The target is a cucumber peeling cupredoxin-like protein from fabids.

Target sequence: MALKMYRTLFVVAAISSVMVSVSASTTHVVGDQQGWILPDNPNFYADWAKNKTFAVGDKLAFHYKAGSNNVVEVSKEDYEGCTVRNLLNTYYKGETVLTLDREGDYYYFCEVGKHCEAGQKLHVTVCKGHGH

Starting binder sequence: MIKKINILYDDYFVFARLRRKDDSLIMELVLYDIKEDDATEIFIKADNNVSEDEFFKLVIKKAIELAEKYGDKDFAEEVKKELKEYL

A model of the two together, with the target as the first chain:
């Protein structure tokens, strides 16, 4: 009886620890089912982001066909101008999963053709949490 | 002021972009073999006094060279065809 109880308690504690860790972050699929593509509506990604809450440790998943689209991470000024003067990162291999590892603003766009100018761009704000 | 290339054909693509940083022109050039997940990345830096048009022609020649070396014959011919007007 005592040995059986000990083994059960150990398993529950280990499972509880793993479950708490897993529930700490969310993966957001950018554009949901549409993925990361040239949008028909220039406000599509802004509207997508508006309906979301982003926390530190969350992930952004960009789904696109390599070569048809890419992902660049840029400064605010570059985001607004669809330029790459202060380029932070370039991702081009199709399935791109990025971790939001700090509070603040993140800016992305597709650099292919005129996709950024047509609205294939994303601004995400990661807040501290509560405290309004 | 951004000159760029993006050519996708079959299982390969090449992209390049020109940007200005401080006193330098910087070109990033990537050839990617999608099927093999094999990328070749080249950064080319030139002095601020170099013509952007002349530097872009150098990058175009390098893009064709990479397509010939790391792509296949069909991809290399497509890249040459699309970029011929810039030479």
């Amino acid at each position: 009886m005592a040995l059986k109880m000990y083994r059960t308690l150990f398993v529950v504690a280990a499972i509880s620890s793993v479950m708490v860790s897993v529930s700490a972050s969310t993966t957001h699929v950018v554009g949901d089912q549409q993925g990361w593509i040239l949008p028909d509506n220039p406000n599509f990604y802004a509207d997508w982001a508006k309906n979301k809450t982003f926390a530190v440790g969350d992930k952004l998943a960009f789904h696109y066909k390599a070569g048809s689209n890419n992902v660049v991470e840029v400064s605010k000024e570059d985001y607004e101008g669809c330029t790459v003067r202060n380029l932070l990162n370039t991702y081009y291999k199709g399935e791109t999963v990025l971790t939001l590892d700090r509070e603040g603003d993140y800016y992305y766009f597709c650099e292919v053709g005129k996709h950024c100018e047509a609205g294939q761009k994303l601004h995400v704000t990661v807040c501290k949490g509560h405290g309004h | 002021m951004i000159k760029k290339i993006n050519i996708l054909y079959d299982d390969y693509f090449v992209f390049a972009r020109l940007r200005r940083k401080d006193d330098s022109l910087i070109m990033e050039l990537v050839l990617y073999d999608i099927k093999e997940d094999d990328a070749t990345e080249i950064f080319i830096k030139a002095d601020n006094n170099v013509s952007e048009d002349e530097f872009f022609k150098l990058v175009i020649k390098k893009a064709i060279e990479l397509a010939e070396k790391y792509g296949d014959k069909d991809f290399a011919e497509e890249v040459k065809k699309e970029l011929k007007e810039y030479l």

All structures and binding outcomes described here are computed rather than measured.

## Step 1

With the binder edits Leu8Asp, Arg19Thr and Glu41His, predicted affinity sinks below that of the incumbent, the best design so far, which here is the starting sequence. Asp8 stays against target Gly67 and adds a hydrogen bond to target Ser68. However, His41 loses the hydrogen bond to target Tyr92, and Thr19 no longer grazes target Arg85 and Leu87. These losses may outweigh the gain, though no single edit can be blamed.

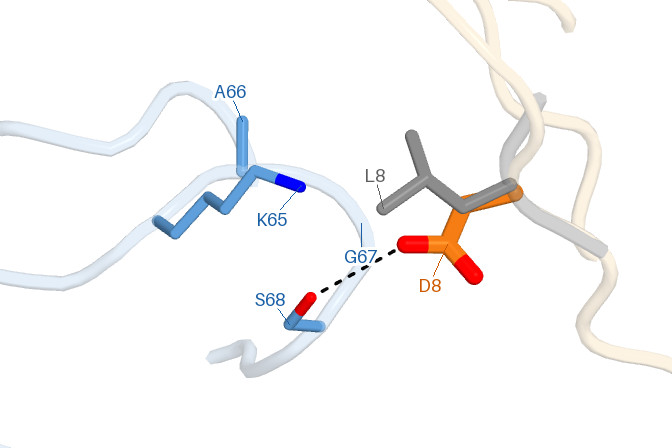
Leu8Asp beside target Gly67 and Ser68, with the old side chain gray, the new one orange and target residues blue. Dashes in these pictures mark polar contacts in a single prediction; a bond that most other predictions lack is treated as absent in the text.

## Step 2

The Arg17Leu variant is predicted to bind less avidly than the incumbent. On the binder's second strand, Arg17 forms a salt bridge with target Glu111 and a hydrogen bond with target Thr90. Leucine rests against target Leu87 and Glu111 but can make neither polar interaction. Other binder residues, including Lys4 and Glu28, take up those partners, apparently without compensating, and binder Asn6 loses its hydrogen bond to the target Gly67 backbone.

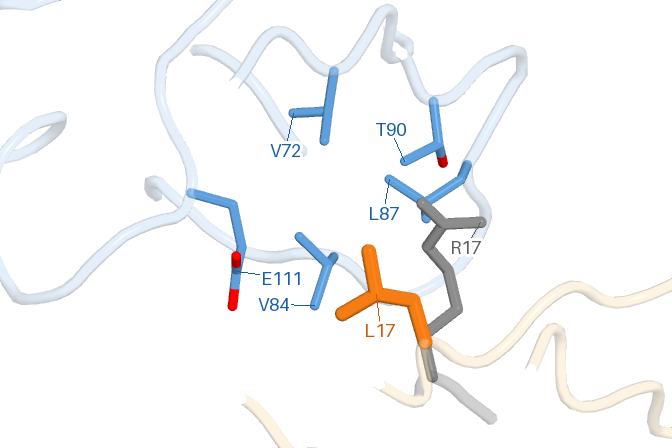
Arg17Leu near target Leu87, Thr90 and Glu111, with the old binder overlaid on the new pose.

## Step 3

In terms of predicted binding, combining Ile2Met, Arg17His and Ile34Glu is a large setback from the incumbent. No reliable bound arrangement emerges. Histidine may be too short to replace arginine at target Glu111, and Glu34 puts a charge where a binder loop meets nonpolar target Ala66.

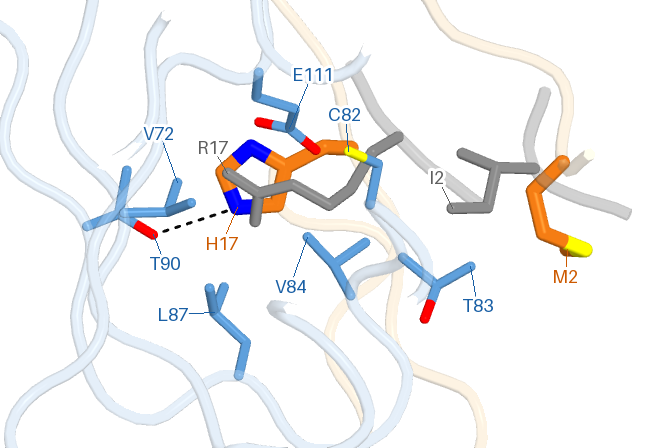
Arg17His and Ile2Met with target Thr83, Val84, Thr90 and Glu111.

## Step 4

The binder bearing Glu41Lys is expected to stick to the target about as well as the incumbent, which is retained. This fourth-strand position trades a hydrogen bond to target Tyr92 for packing against the same residue, which may offset the loss in this background.

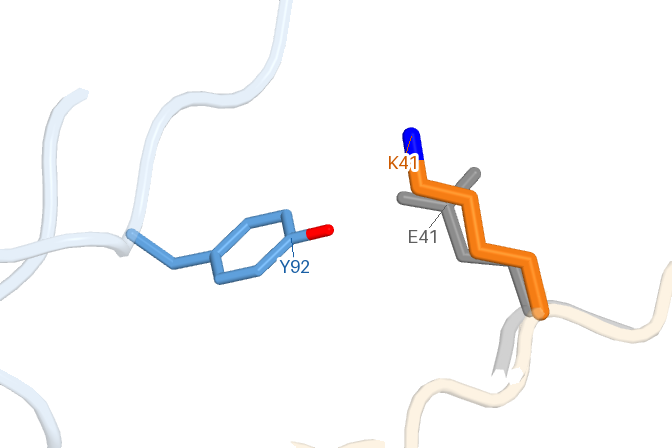
Glu41Lys beside target Tyr92.

## Step 5

With Leu8Met, Phe13Ala and Tyr32Phe, computed affinity falls far below the incumbent's. The complex cannot be modelled with confidence. In the incumbent, binder Phe13 spans target Ala66, Gly67 and Tyr92, so removing its ring is a plausible cause, although the other edits may contribute.

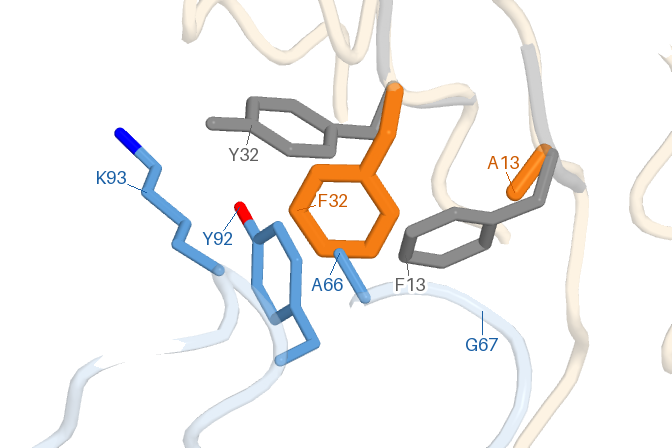
Tyr32Phe and Phe13Ala overlaid on the earlier pose, with target Ala66, Gly67, Tyr92 and Lys93.

## Step 6

The variant with Arg19Ala, Glu28Gln and Val30Met is predicted to bind far less avidly than the incumbent. Its placement is uncertain. Binder Arg19 and Glu28 originally only brush the region around target Leu87, while Val30 sits against target Tyr92. A long, flexible methionine may fit there poorly, but the contacts do not settle the cause.

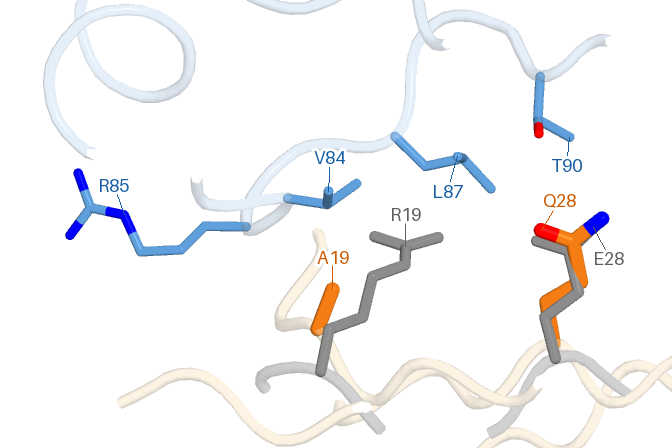
Arg19Ala and Glu28Gln with target Val84, Arg85, Leu87 and Thr90.

## Step 7

For modelled binding, Arg17Ile is a move backward from the incumbent. Isoleucine still lies against target Val84 and Glu111, but gives up the salt bridge and the hydrogen bond to target Thr90. Binder Asn6 again releases target Gly67. Together with the leucine result, this suggests that nonpolar bulk cannot replace arginine's charged, hydrogen-bonding tip.

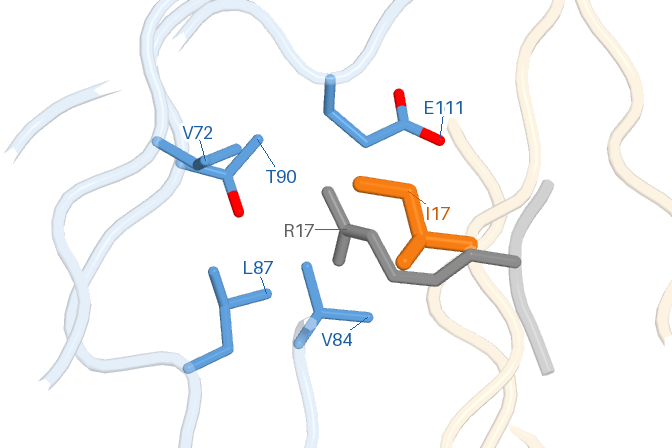
Arg17Ile near target Val84, Thr90 and Glu111.

## Step 8

The binder bearing Lys4Arg, Phe13His and Phe15Trp is expected to hold the target far more weakly than the incumbent does. No dependable complex is obtained. Both original phenylalanines contact target Tyr92, and binder Lys4 hydrogen-bonds to the target Glu111 backbone. A more polar ring at position 13 or a larger one at 15 could upset that fit.

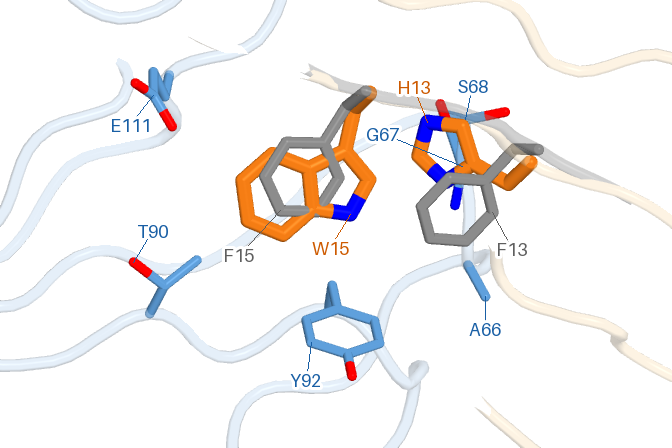
Phe13His and Phe15Trp overlaid on the earlier pose, with target Gly67, Thr90 and Tyr92.

## Step 9

The predicted affinity of the Arg19Glu, Ala39Val and Glu41Arg variant drops far below the incumbent's. Its binding mode is unresolved. Binder Ala39 and Glu41 both meet target Tyr92 in the incumbent, so larger replacements may crowd that ring. The charge reversals could also matter.

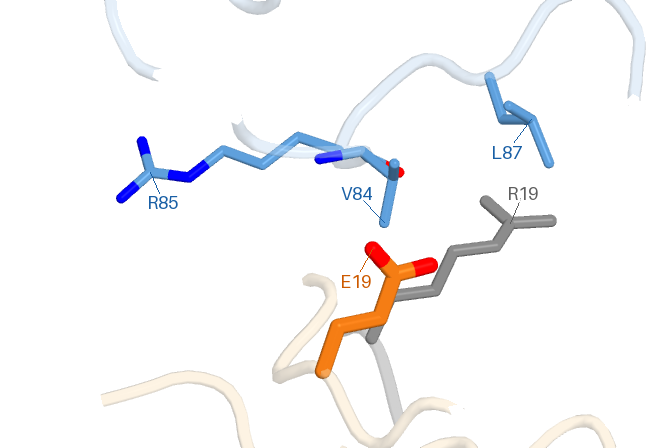
Arg19Glu with target Val84, Arg85 and Leu87.

## Step 10

With Ile2Val, Arg17Lys and Val30Glu, the binder is computed to bind much less avidly than the incumbent. It finds no well-defined position on the target. Lysine keeps the charge that suits target Glu111 but has less reach and hydrogen-bonding capacity than arginine, while Glu30 makes a nonpolar contact with target Tyr92 acidic. Either could be costly.

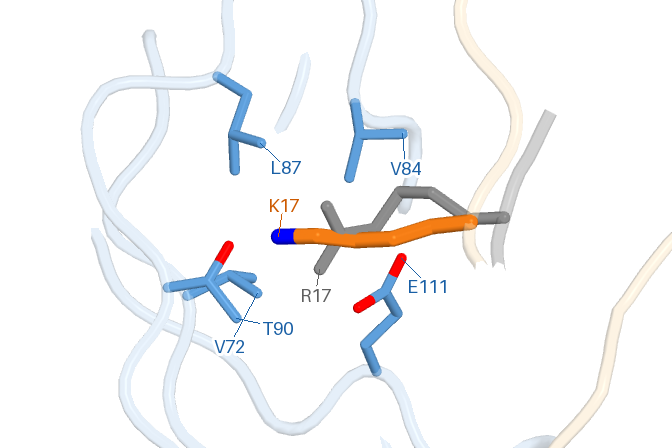
Arg17Lys overlaid on the earlier pose, with target Val84, Thr90 and Glu111.

## Step 11

In predicted binding, Phe15Thr, Arg17Lys and Glu41Asp together are a large loss relative to the incumbent. New contacts cannot be assigned reliably. Each edit shortens a side chain that reaches target Thr90 or Tyr92, suggesting that preserved charges are not enough when reach and aromatic surface shrink.

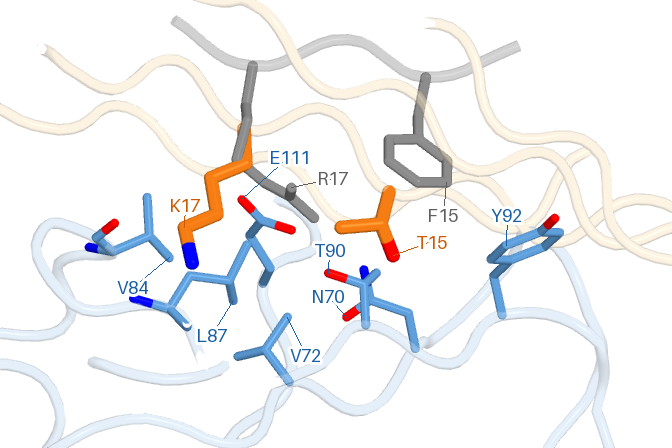
Arg17Lys and Phe15Thr overlaid on the earlier pose, with target Thr90, Tyr92 and Glu111.

## Step 12

The binder bearing Tyr32Lys is predicted to stick far worse than the incumbent. This edit alone leaves no credible docking arrangement. On the binder's third strand, Tyr32 lies against target Tyr92 and Lys93. Lysine removes the aromatic surface and would bring a positive charge near target Lys93, both plausible penalties.

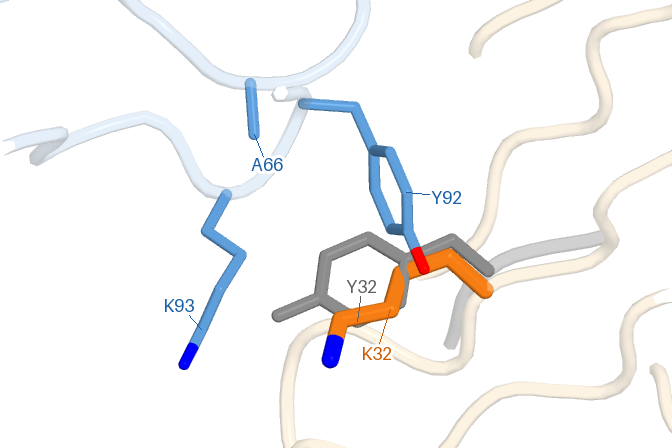
Tyr32Lys with target Ala66, Tyr92 and Lys93.

## Step 13

The Val30Ile variant's computed affinity rises above the incumbent's, and the edit is carried forward. Isoleucine keeps valine's branched, nonpolar character and its contact with target Tyr92, and the extra carbon may fill the space better. Nearby, binder Tyr32 gains contact with target Ala66, while binder Phe15 shifts from target Thr90 and Tyr92 to Glu111.

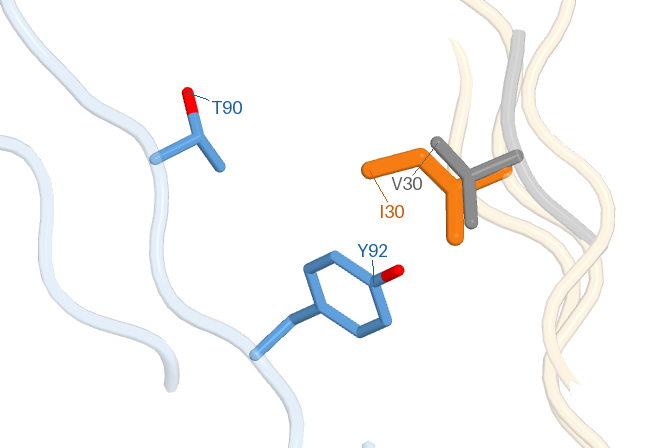
Val30Ile beside target Thr90 and Tyr92.

## Step 14

The variant with Phe13Gln, Lys21Gln and Tyr32Val is expected to bind far less avidly than the new incumbent. No trustworthy complex results. Binder Lys21 has no persistent target contact, so the likelier cause is removal of the aromatic rings that meet target Ala66 and Tyr92.

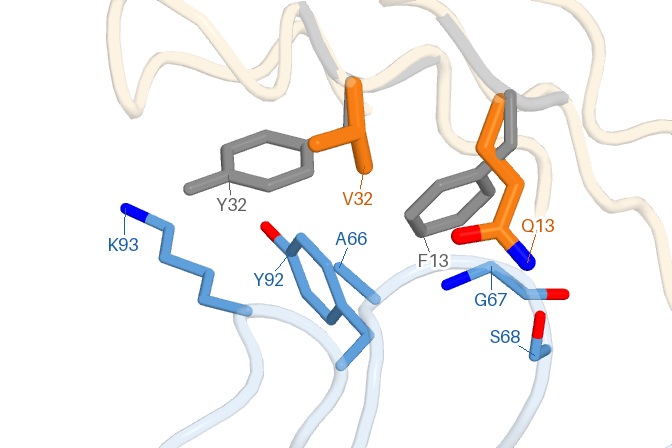
Phe13Gln and Tyr32Val overlaid on the earlier pose, with target Ala66, Gly67, Tyr92 and Lys93.

## Step 15

For predicted binding, the combination of Leu8Lys, Arg17Met and Ile34Val is a major decline from the incumbent. The bound geometry is uncertain. Methionine cannot form the salt bridge to target Glu111, echoing the other nonpolar replacements of binder Arg17. The edits facing target Gly67 and Ala66 may add to the loss.

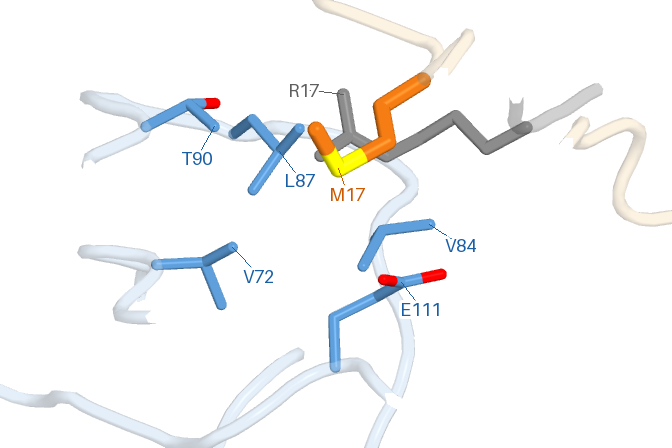
Arg17Met with target Val84, Thr90 and Glu111.

## Step 16

The binder bearing Glu28Arg, Ile30Ala and Ile34Leu is modelled as adhering far worse than the incumbent. It cannot be placed reliably. Alanine would withdraw most of the side chain that binder Ile30 presents to target Tyr92, but its effect is inseparable from the changes near target Leu87 and Ala66.

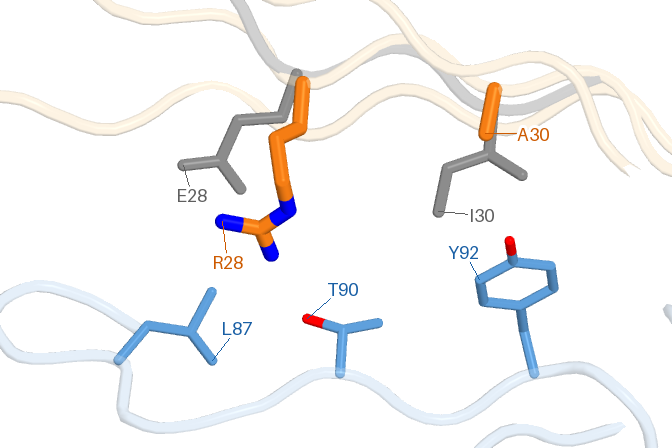
Glu28Arg and Ile30Ala overlaid on the earlier pose, with target Leu87, Thr90 and Tyr92.

## Step 17

With Leu8Val, Asn48Asp and Glu85Lys, predicted affinity climbs above the incumbent's, and all three edits are carried forward. On the binder's first strand, Val8 contacts target Gly67 as leucine does. Binder positions 48, in a loop, and 85, in the second helix, have no lasting target contact before or after, and binder Tyr32 loses contact with target Ala66. These contacts do not explain the gain.

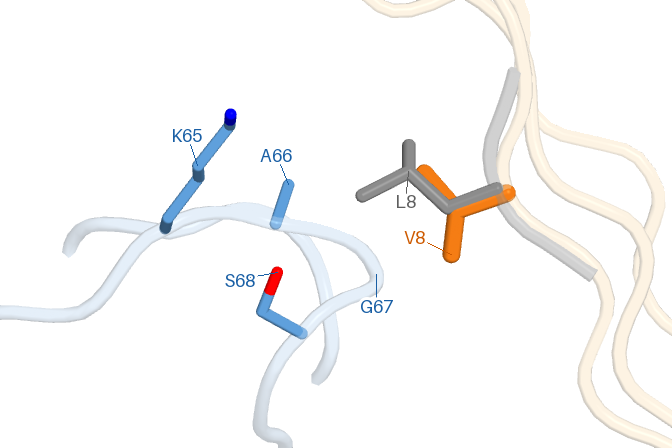
Leu8Val near target Ala66, Gly67 and Ser68.

## Step 18

The Ile34Phe variant is predicted to bind less avidly than the updated incumbent. Both side chains touch target Ala66, but binder Arg19 loses a hydrogen bond that it makes to the target Arg85 backbone in the incumbent. The bulkier ring may shift the binder enough to disturb this separate contact.

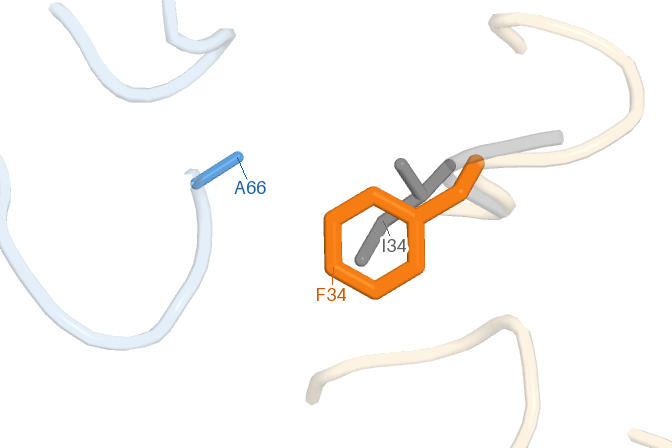
Ile34Phe beside target Ala66.

## Step 19

In terms of computed binding, Glu41Lys is a setback from the incumbent, which is retained. Binder Glu41 both hydrogen-bonds to target Tyr92 and rests against it, whereas lysine only skims it. The bond from binder Arg19 to target Arg85 also disappears. The same edit is neutral in step 4, so its cost appears to depend on the surrounding sequence.

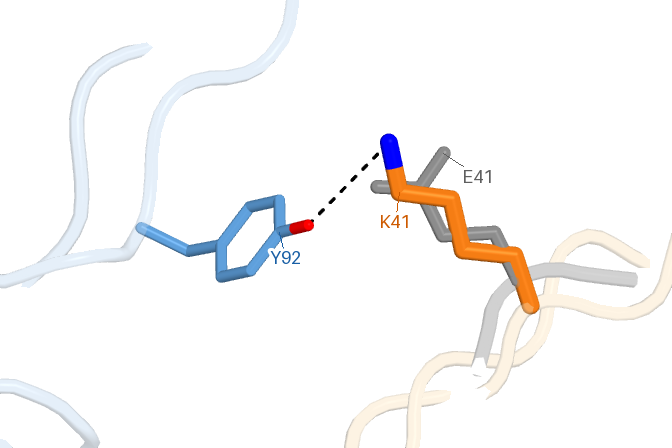
Glu41Lys with target Tyr92.

## Final design and target preferences

The best design carries Leu8Val, Val30Ile, Asn48Asp and Glu85Lys. It is predicted to bind far better than the starting design, with a confidently modelled interface.

Final binder sequence: MIKKINIVYDDYFVFARLRRKDDSLIMELILYDIKEDDATEIFIKADDNVSEDEFFKLVIKKAIELAEKYGDKDFAEEVKKELKKYL

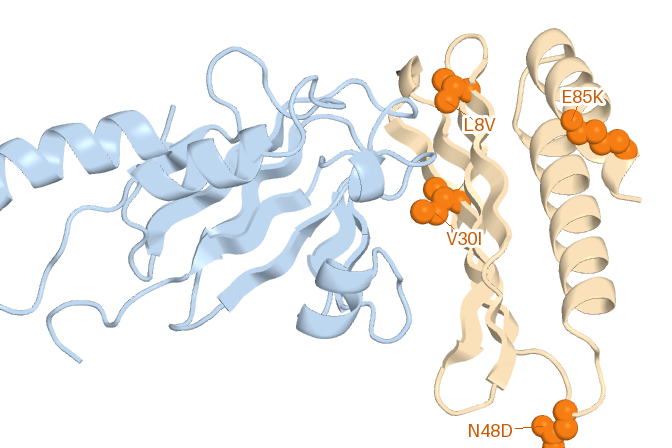
The final complex, with the target pale blue, the binder pale orange and side chains that differ from the start as orange spheres.

The predictions favor a binder sheet that surrounds target Tyr92 with aromatic Phe13 and Tyr32, branched Ile30, small Ala39 and hydrogen-bonding Glu41. Single edits support isoleucine over valine at binder position 30, tyrosine over lysine at 32 and, in the final background, glutamate over lysine at 41. The case for Phe13 and Ala39 rests on contacts and combined edits.

They also favor arginine at binder position 17, linking target Glu111 and Thr90, with binder Phe15 against that same glutamate. Binder Lys4, Asn6 and Arg19 supply hydrogen bonds to the target backbone, and binder Asp37 pairs with target Lys93. At the target's Ala66 and Gly67 loop, moderately sized aliphatic side chains, binder Ile34 and Val8, appear suitable.

The predictions disfavor nonpolar replacements for binder Arg17, a bulky ring at binder position 34, and removal of the aromatic or branched side chains around target Tyr92.